User: One methionine on this transcriptional regulatory protein touches all three helices of a 68-residue minibinder. What surrounds it?

Target: MDTSLKPAHIDLPASPRPDQRPDPNHADCRGVASVLSRVGDKWSVFVIMMLGDGPKRFNELKRMINGISQRMLTLTLRGLERDGLVTRTIFPTIPPRVDYELTDLGRGLSRPVEALGKWAMEHLAQIEAARTRFDKRGEN

Starting binder: SMTANERYAFVLFANAMYDLRDIANAGGDEEALEEAKENFEKAMKMLEEEVKDEELKRSLKEFARKAQ

Backbone model:
């Protein structure tokens, strides 16, 4: 990766003006639900985790996430960008390079996502044993 | 927090588990199932090697032994 060039800064849209503030209770509930739904989306979680150590290009992410289609990765990145978790940076190289990276908000989310992953790995055998016991009861 | 290699190994493992489950449930494609099993075994070995936490590493080894 060519790190000798500074990225072109791409700003997010300006915050809403104070006289146009949304209903805080309604907006807070919808915003939280939107972010929490990302934890349940396989491709979003994988992208967030792969960006945990720094920016990556589209094709790097596609190679690292086996089985993801170009369309699905595009949609996933677009959704993460819309939610403010990922940002896109265009480097004015020849040819141009586009990197994706976590925002500060995205880095905040990646920590609990990693913790959930570690918890799941730590308890794989216990969870599988419980699933087996349940499935045997259902057969009876 | 996880290292870059641990994150990559985790994603490979999690994705391989999803694939193995989906292909096994669909049934009837022996070649796809065998490839999915190979990918899962490779991903599990990589995750076991990259994990730094010794307690987690022991849990993964135990899981791998029982999965055989």
């Amino acid at each position: 990766m060519d790190t000798s060039l500074k990225p072109a800064h791409i700003d997010l849209p300006a915050s809403p003006r104070p006289d146009q503030r949304p209903d805080p209770n309604h907006a807070d509930c919808r915003g939280v639900a939107s972010v929490l739904s990302r934890v349940g989306d396989k491709w979003s979680v994988f992208v967030i985790m792969m960006l945990g150590d720094g920016p990556k290009r589209f094709n790097e992410l596609k190679r690292m996430i086996n089985g993801i289609s170009q369309r699905m990765l595009t949609l996933t990145l677009r959704g993460l960008e819309r939610d403010g978790l990922v940002t896109r940076t265009i480097f004015p190289t020849i040819p141009p390079r586009v990197d994706y990276e976590l925002t500060d908000l995205g880095r905040g989310l990646s920590r609990p996502v990693e913790a959930l992953g570690k918890w799941a790995m730590e308890h794989l055998a216990q969870i599988e044993a419980a699933r087996t016991r349940f499935d045997k009861r259902g057969e009876n | 927090s996880m290292t870059a290699n641990e994150r990559y190994a985790f994603v490979l493992f999690a994705n391989a588990m999803y694939d193995l489950r989906d292909i096994a449930n669909a049934g009837g494609d022996e070649e796809a199932l065998e490839e999915a099993k190979e990918n899962f075994e490779k991903a599990m070995k990589m995750l076991e090697e990259e994990v730094k936490d010794e307690e987690l590493k022991r849990s993964l080894k135990e899981f791998a032994r029982k999965a055989q």

Reply: That is the target's Met121, on a helix with Glu114, Lys118, Glu122 and Leu124. The binder's first helix also covers a hydrophobic patch formed by the target's Phe46, Met49 and Met50. All structures here are modeled, and every binding outcome is computed from them, not measured.

User: Binder Leu12, in the first helix, has no stable target contact. What does L12N do?

Reply: It is predicted to be neutral. Asn12 makes no lasting contact either, which probably explains the indifference. The starting design remains the incumbent, the best so far, on which the next candidate is built.

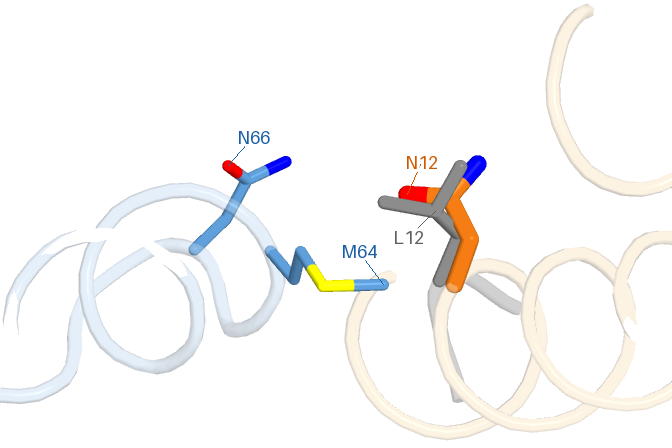
L12N near the target's Met64 and Asn66, with the old side chain gray, the new one orange and target residues blue. Only one of the repeated predictions is pictured each time, with dashes for its possible hydrogen bonds; the text follows the consensus of the predictions, so the two can differ.

User: Third-helix Ser59 grazes the target's Glu122, and Leu60 grazes Met121 and Leu124. What about S59Y with L60Y?

Reply: Predicted affinity decreases sharply, and the candidate has no reliable placement on the target. Two adjacent aromatic rings may be too bulky here, though either could be responsible.

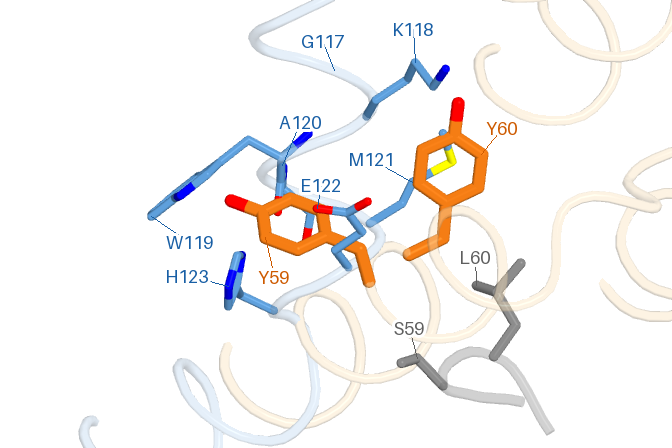
S59Y and L60Y laid onto the earlier pose, beside target residues Gly117 through His123.

User: Met17, in the first helix, rests against the target's Leu124. How does M17Q fare?

Reply: It is predicted to boost binding and becomes the incumbent. Gln17 has no steady partner, and binder Asp53 no longer sits near the like-charged target Glu122. That pairing also disappears with the neutral L12N, so the contacts do not really explain the gain.

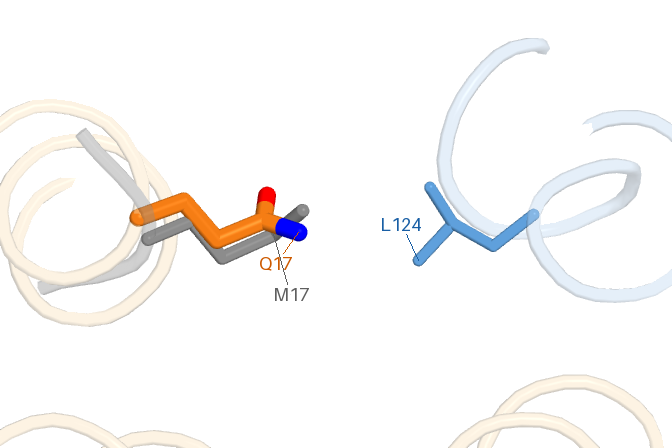
M17Q beside the target's Leu124.

User: Second-helix Phe40 has no regular target contact, while third-helix Phe63 meets the target's Leu124, Ala125 and Glu128. What follows from F40L and F63Y?

Reply: The pair is predicted to be beneficial, and both mutations carry forward. Leu40 stays out of the interface, and Tyr63 keeps Leu124 and Ala125 but not Glu128. A ring with a polar tip may suit the edge of this hydrophobic patch, although F40L could contribute through the binder's fold.

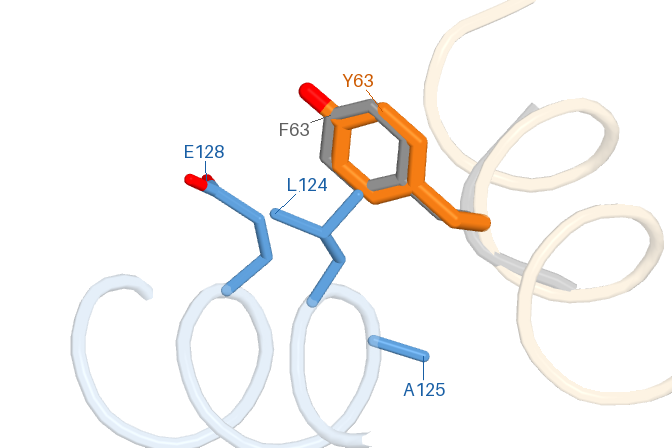
F63Y with the target's Leu124, Ala125 and Glu128.

User: First-helix Asn15 touches the target's Phe46 and hydrogen-bonds to the backbone of its Asn66. And N15M?

Reply: It is expected to reduce affinity, so Asn15 stays. Met15 lies against the target's Trp43 and Phe46 but loses the hydrogen bond. The extra hydrophobic contact apparently cannot replace a well-placed amide.

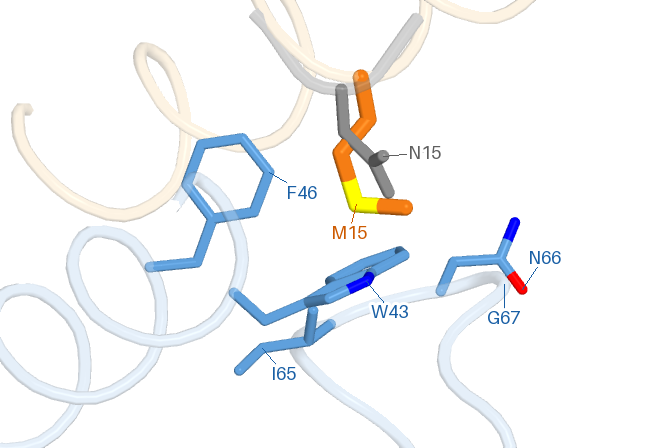
N15M among the target's Trp43, Phe46, Ile65 and Asn66.

User: Ala4, early in the first helix, sits against the target's Asp53. Does A4M change anything?

Reply: Predicted affinity is essentially unchanged, and the incumbent stands. Met4 reaches the target's Met50 and Gly52 as well as Asp53, but the added contact may only offset the cost of ordering a flexible side chain.

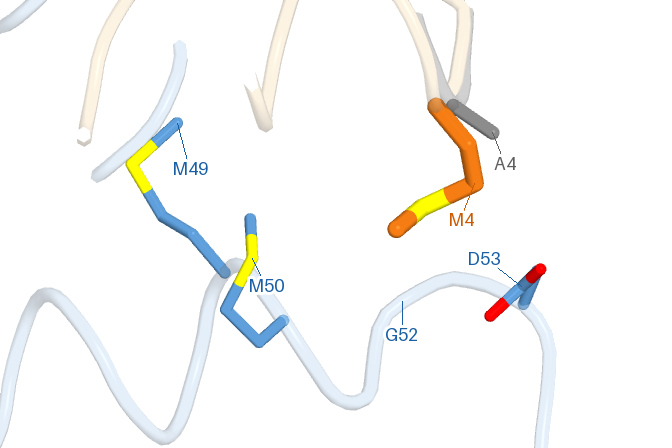
A4M beside the target's Met49, Met50, Gly52 and Asp53.

User: First-helix Arg7 forms a salt bridge with the target's Glu114, hydrogen-bonds to the Met49 backbone and lies along Met49, Gly52 and Asp53. Second-helix Leu47 touches the target's Met121. What happens with R7S and L47S?

Reply: They are predicted to diminish binding greatly, leaving no trustworthy bound arrangement. Serine offers neither arginine's reach and charge nor leucine's hydrophobic surface, so the binder plausibly loses its hold on both parts of the site. The two effects cannot be separated.

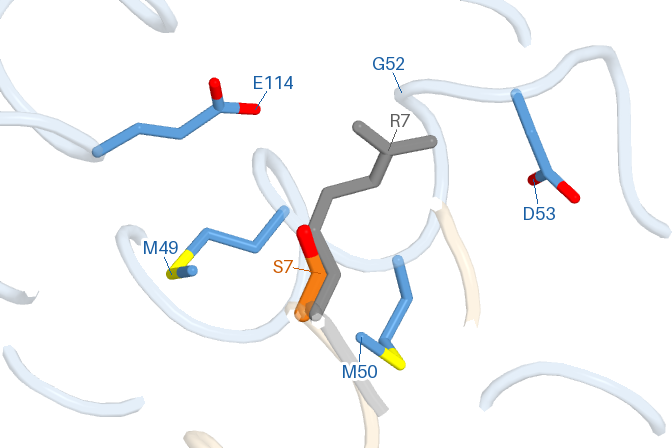
R7S with the target's Met49, Gly52, Asp53 and Glu114.

User: In the first helix, Phe10 contacts the target's Met49, Gly117 and Met121, and Phe13 contacts Leu124. How about F10Q with F13Y?

Reply: Predicted affinity decreases steeply, and the candidate cannot be positioned with confidence. Phe10 spans both sides of the site, over a glycine that leaves room for a ring. Putting a polar amide there is a likely cause, but F13Y may share the blame.

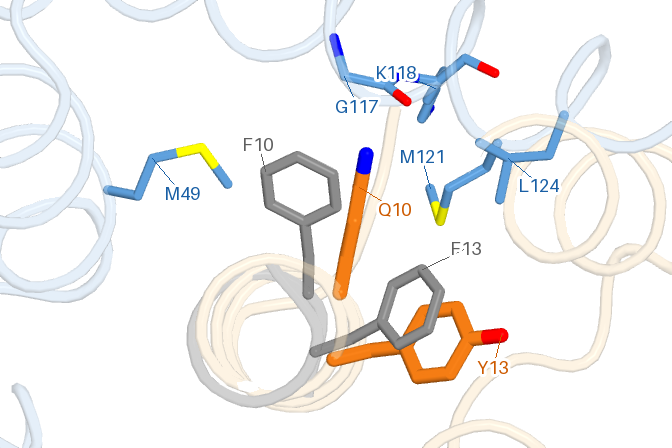
F10Q and F13Y superimposed on the earlier pose, with the target's Met49, Gly117, Met121 and Leu124.

User: Third-helix Leu56 leans on the target's Met121 and Glu122, while Ser59 now touches Glu122 and hydrogen-bonds to its backbone. What do L56S and S59G do?

Reply: Together they are expected to enhance affinity, giving a new incumbent. Ser56 keeps Met121 and hydrogen-bonds to the backbone of the target's Lys118, while Gly59 only brushes the surface. Binder Val51 now reaches Met121, and binder Glu55 reaches Glu122. Smaller side chains may let this region settle more snugly against the target helix.

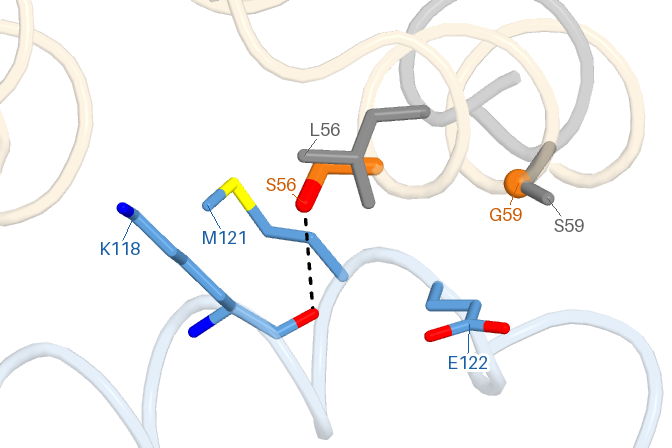
L56S and S59G beside the target's Lys118, Met121 and Glu122.

User: Ser56 has that hydrogen bond, and Tyr63 covers the target's Leu124 and Ala125. What of S56E with Y63F?

Reply: This candidate is predicted to be deleterious. Glu56 touches the target's Lys118 and Met121 without the backbone bond, and Phe63 adds back the Glu128 contact. The lost bond, the lost tyrosine hydroxyl or both could account for it.

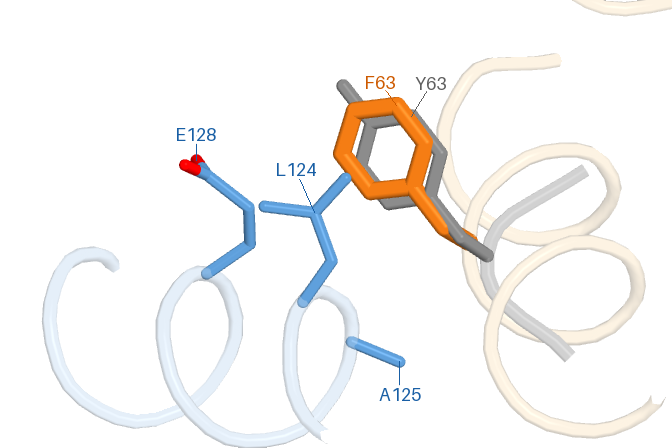
Y63F against the target's Leu124, Ala125 and Glu128.

User: Second-helix Met44 and Glu48 have no persistent target contacts. How do M44L and E48I turn out?

Reply: Predicted affinity increases, and both join the incumbent. Neither new residue engages the target, while binder Met2 loses the target's Lys118 and Arg7 loses its bond to the Met49 backbone. The contacts do not explain this result; better packing within the binder is one possibility.

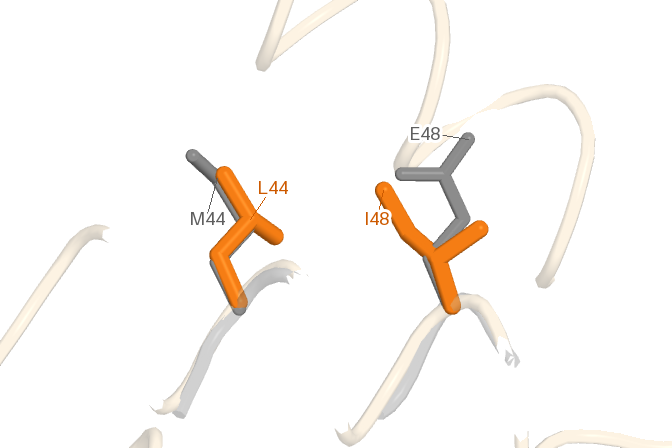
M44L and E48I, with no target residue near enough to draw.

User: Binder Leu47 and Leu60 both now press on the target's Met121. What about L47R with L60K?

Reply: They are expected to reduce affinity severely. Arg47 scarcely reaches Met121, and Lys60 has no stable contact. The binder's Val51 and Glu55 contacts and its Ser56 hydrogen bond vanish too. Charged groups probably fit poorly in the hydrophobic cluster around this methionine.

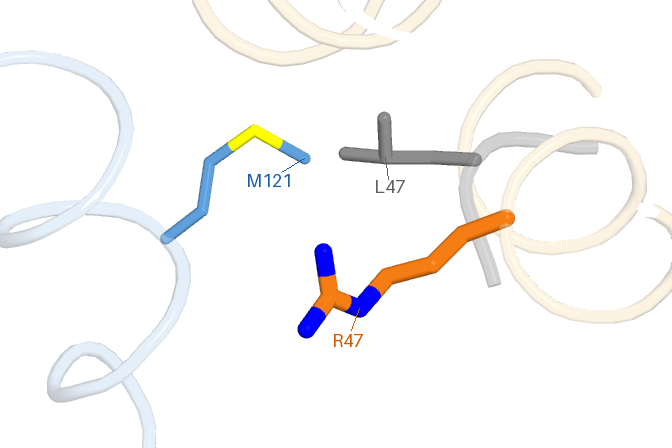
L47R beside the target's Met121.

User: Ser56 bonds to the target's Lys118 backbone and touches Met121, while Gly59 skims Met121, Glu122 and Ala125. What comes of S56I and G59I?

Reply: The pair is predicted to diminish binding. Ile56 contacts Lys118, Met121 and Glu122, and Ile59 contacts Glu122. Although Arg7 regains its bond to the target backbone, position 56 loses its own, binder Val51, Glu55 and Glu62 disengage, and binder Asp53 again approaches Glu122. The branched side chains may undo the close fit that small ones allow.

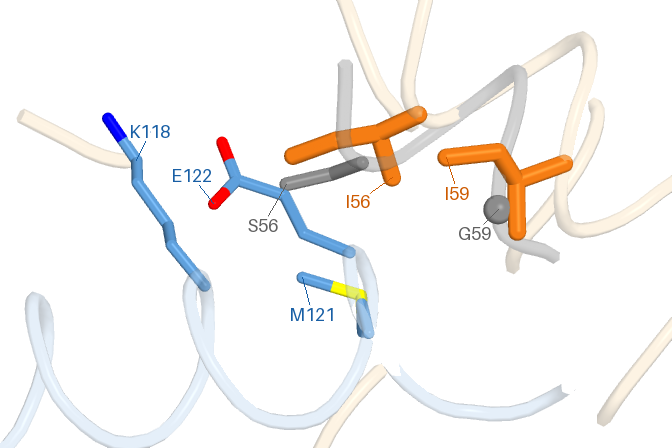
S56I and G59I with the target's Lys118, Met121 and Glu122.

User: First-helix Tyr18 lies on the target's Lys42 and Phe46, and Tyr63 on Leu124 and Ala125. And Y18Q with Y63L?

Reply: Predicted affinity decreases. Gln18 loses Phe46 and hardly meets Lys42, whereas Leu63 keeps both partners. That points toward the missing ring at position 18, though no candidate isolates it.

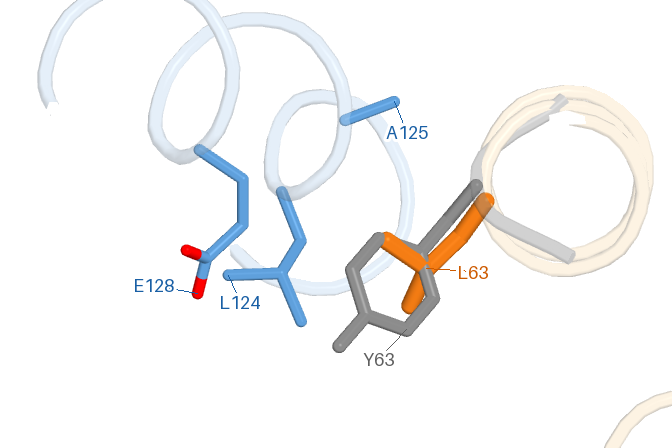
Y63L near the target's Leu124, Ala125 and Glu128.

User: Binder Leu12 still has no steady partner on the target. What does L12F do?

Reply: It is predicted to be neutral and is not kept. Phe12 also stays unengaged. With asparagine and phenylalanine both tolerated, this position seems to lie outside the working interface.

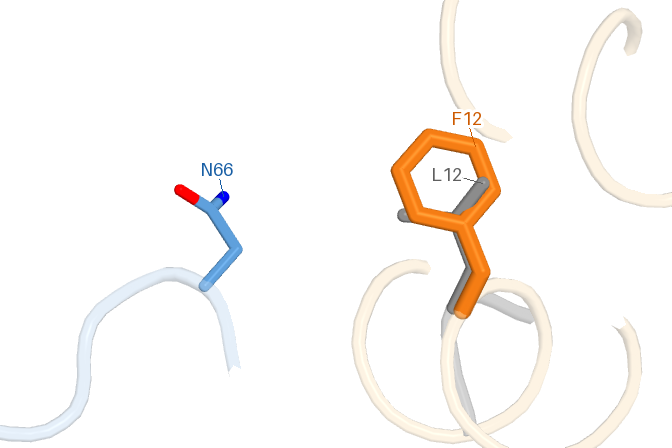
L12F near the target's Asn66.

User: First-helix Tyr8 touches the target's Met50 and Met64. How does Y8N compare?

Reply: Predicted affinity holds about level, so the incumbent keeps Tyr8. Asn8 retains Met50 but loses Met64, while binder Met2 recovers Lys118 and Arg7 recovers its bond to the Met49 backbone. Those gains may compensate, or Met64 may matter little.

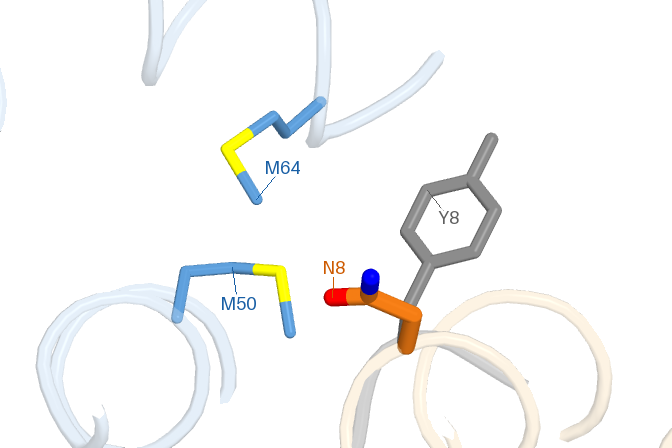
Y8N with the target's Met50 and Met64.

User: In the third helix, Leu60 contacts the target's Met121, and Glu62 contacts Ala125. What about L60G with E62D?

Reply: This is predicted to be strongly deleterious, and no dependable pose emerges. Glycine removes a hydrophobic side chain and can loosen a helix, while aspartate has less reach than glutamate. Every candidate replacing Leu60 fares far worse, suggesting that leucine's size and character matter, though each carries a second mutation.

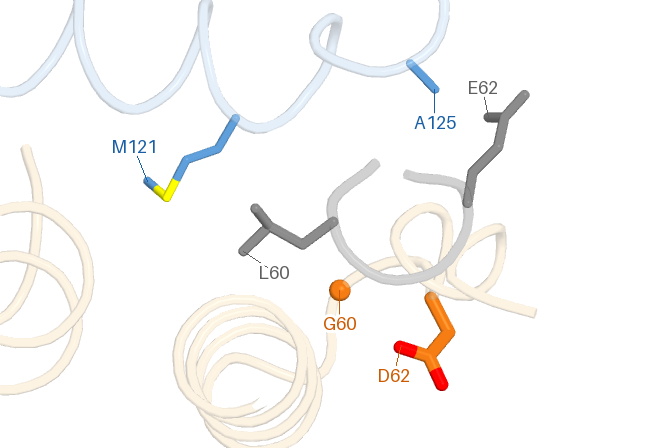
L60G and E62D overlaid on the earlier pose, beside the target's Met121 and Ala125.

User: Which design is best overall?

Reply: The incumbent carrying M17Q, F40L, M44L, E48I, L56S, S59G and F63Y. Its predicted affinity is far above that of the start, and its interface is modeled with confidence.

Final binder: SMTANERYAFVLFANAQYDLRDIANAGGDEEALEEAKENLEKALKMLIEEVKDEESKRGLKEYARKAQ

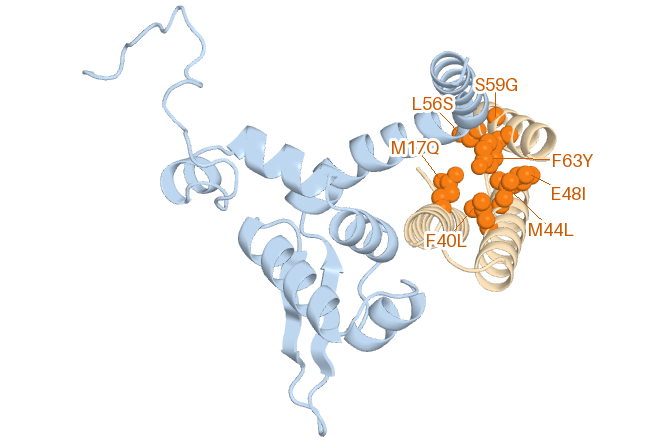
The whole final complex, with the target pale blue, the binder pale orange and side chains that differ from the start as orange spheres.

User: So what does this target want from a binder?

Reply: The predictions favor a hydrophobic collar around the target's Met121, made by binder Phe10, Leu47, Val51 and Leu60. Beside it they favor small residues: Ser56, bonding to the target backbone, and Gly59. Binder Phe13 and Tyr63 supply aromatic cover for the target's Leu124.

Across the site, binder Val11, Ala14 and Tyr18 provide nonpolar and aromatic surface for the patch around the target's Phe46. The favored polar links are Arg7's salt bridge to the target's Glu114 and Asn15's hydrogen bond to its Asn66 backbone. Binder positions 4, 8 and 12 tolerate the mutations tried.

Much of this rests on paired mutations, but the predictions argue against charges at binder positions 47 and 60, bulk at 56 and 59, losing the rings at 10 and 18, shortening Arg7, or trading Asn15's hydrogen bond for more hydrophobic contact.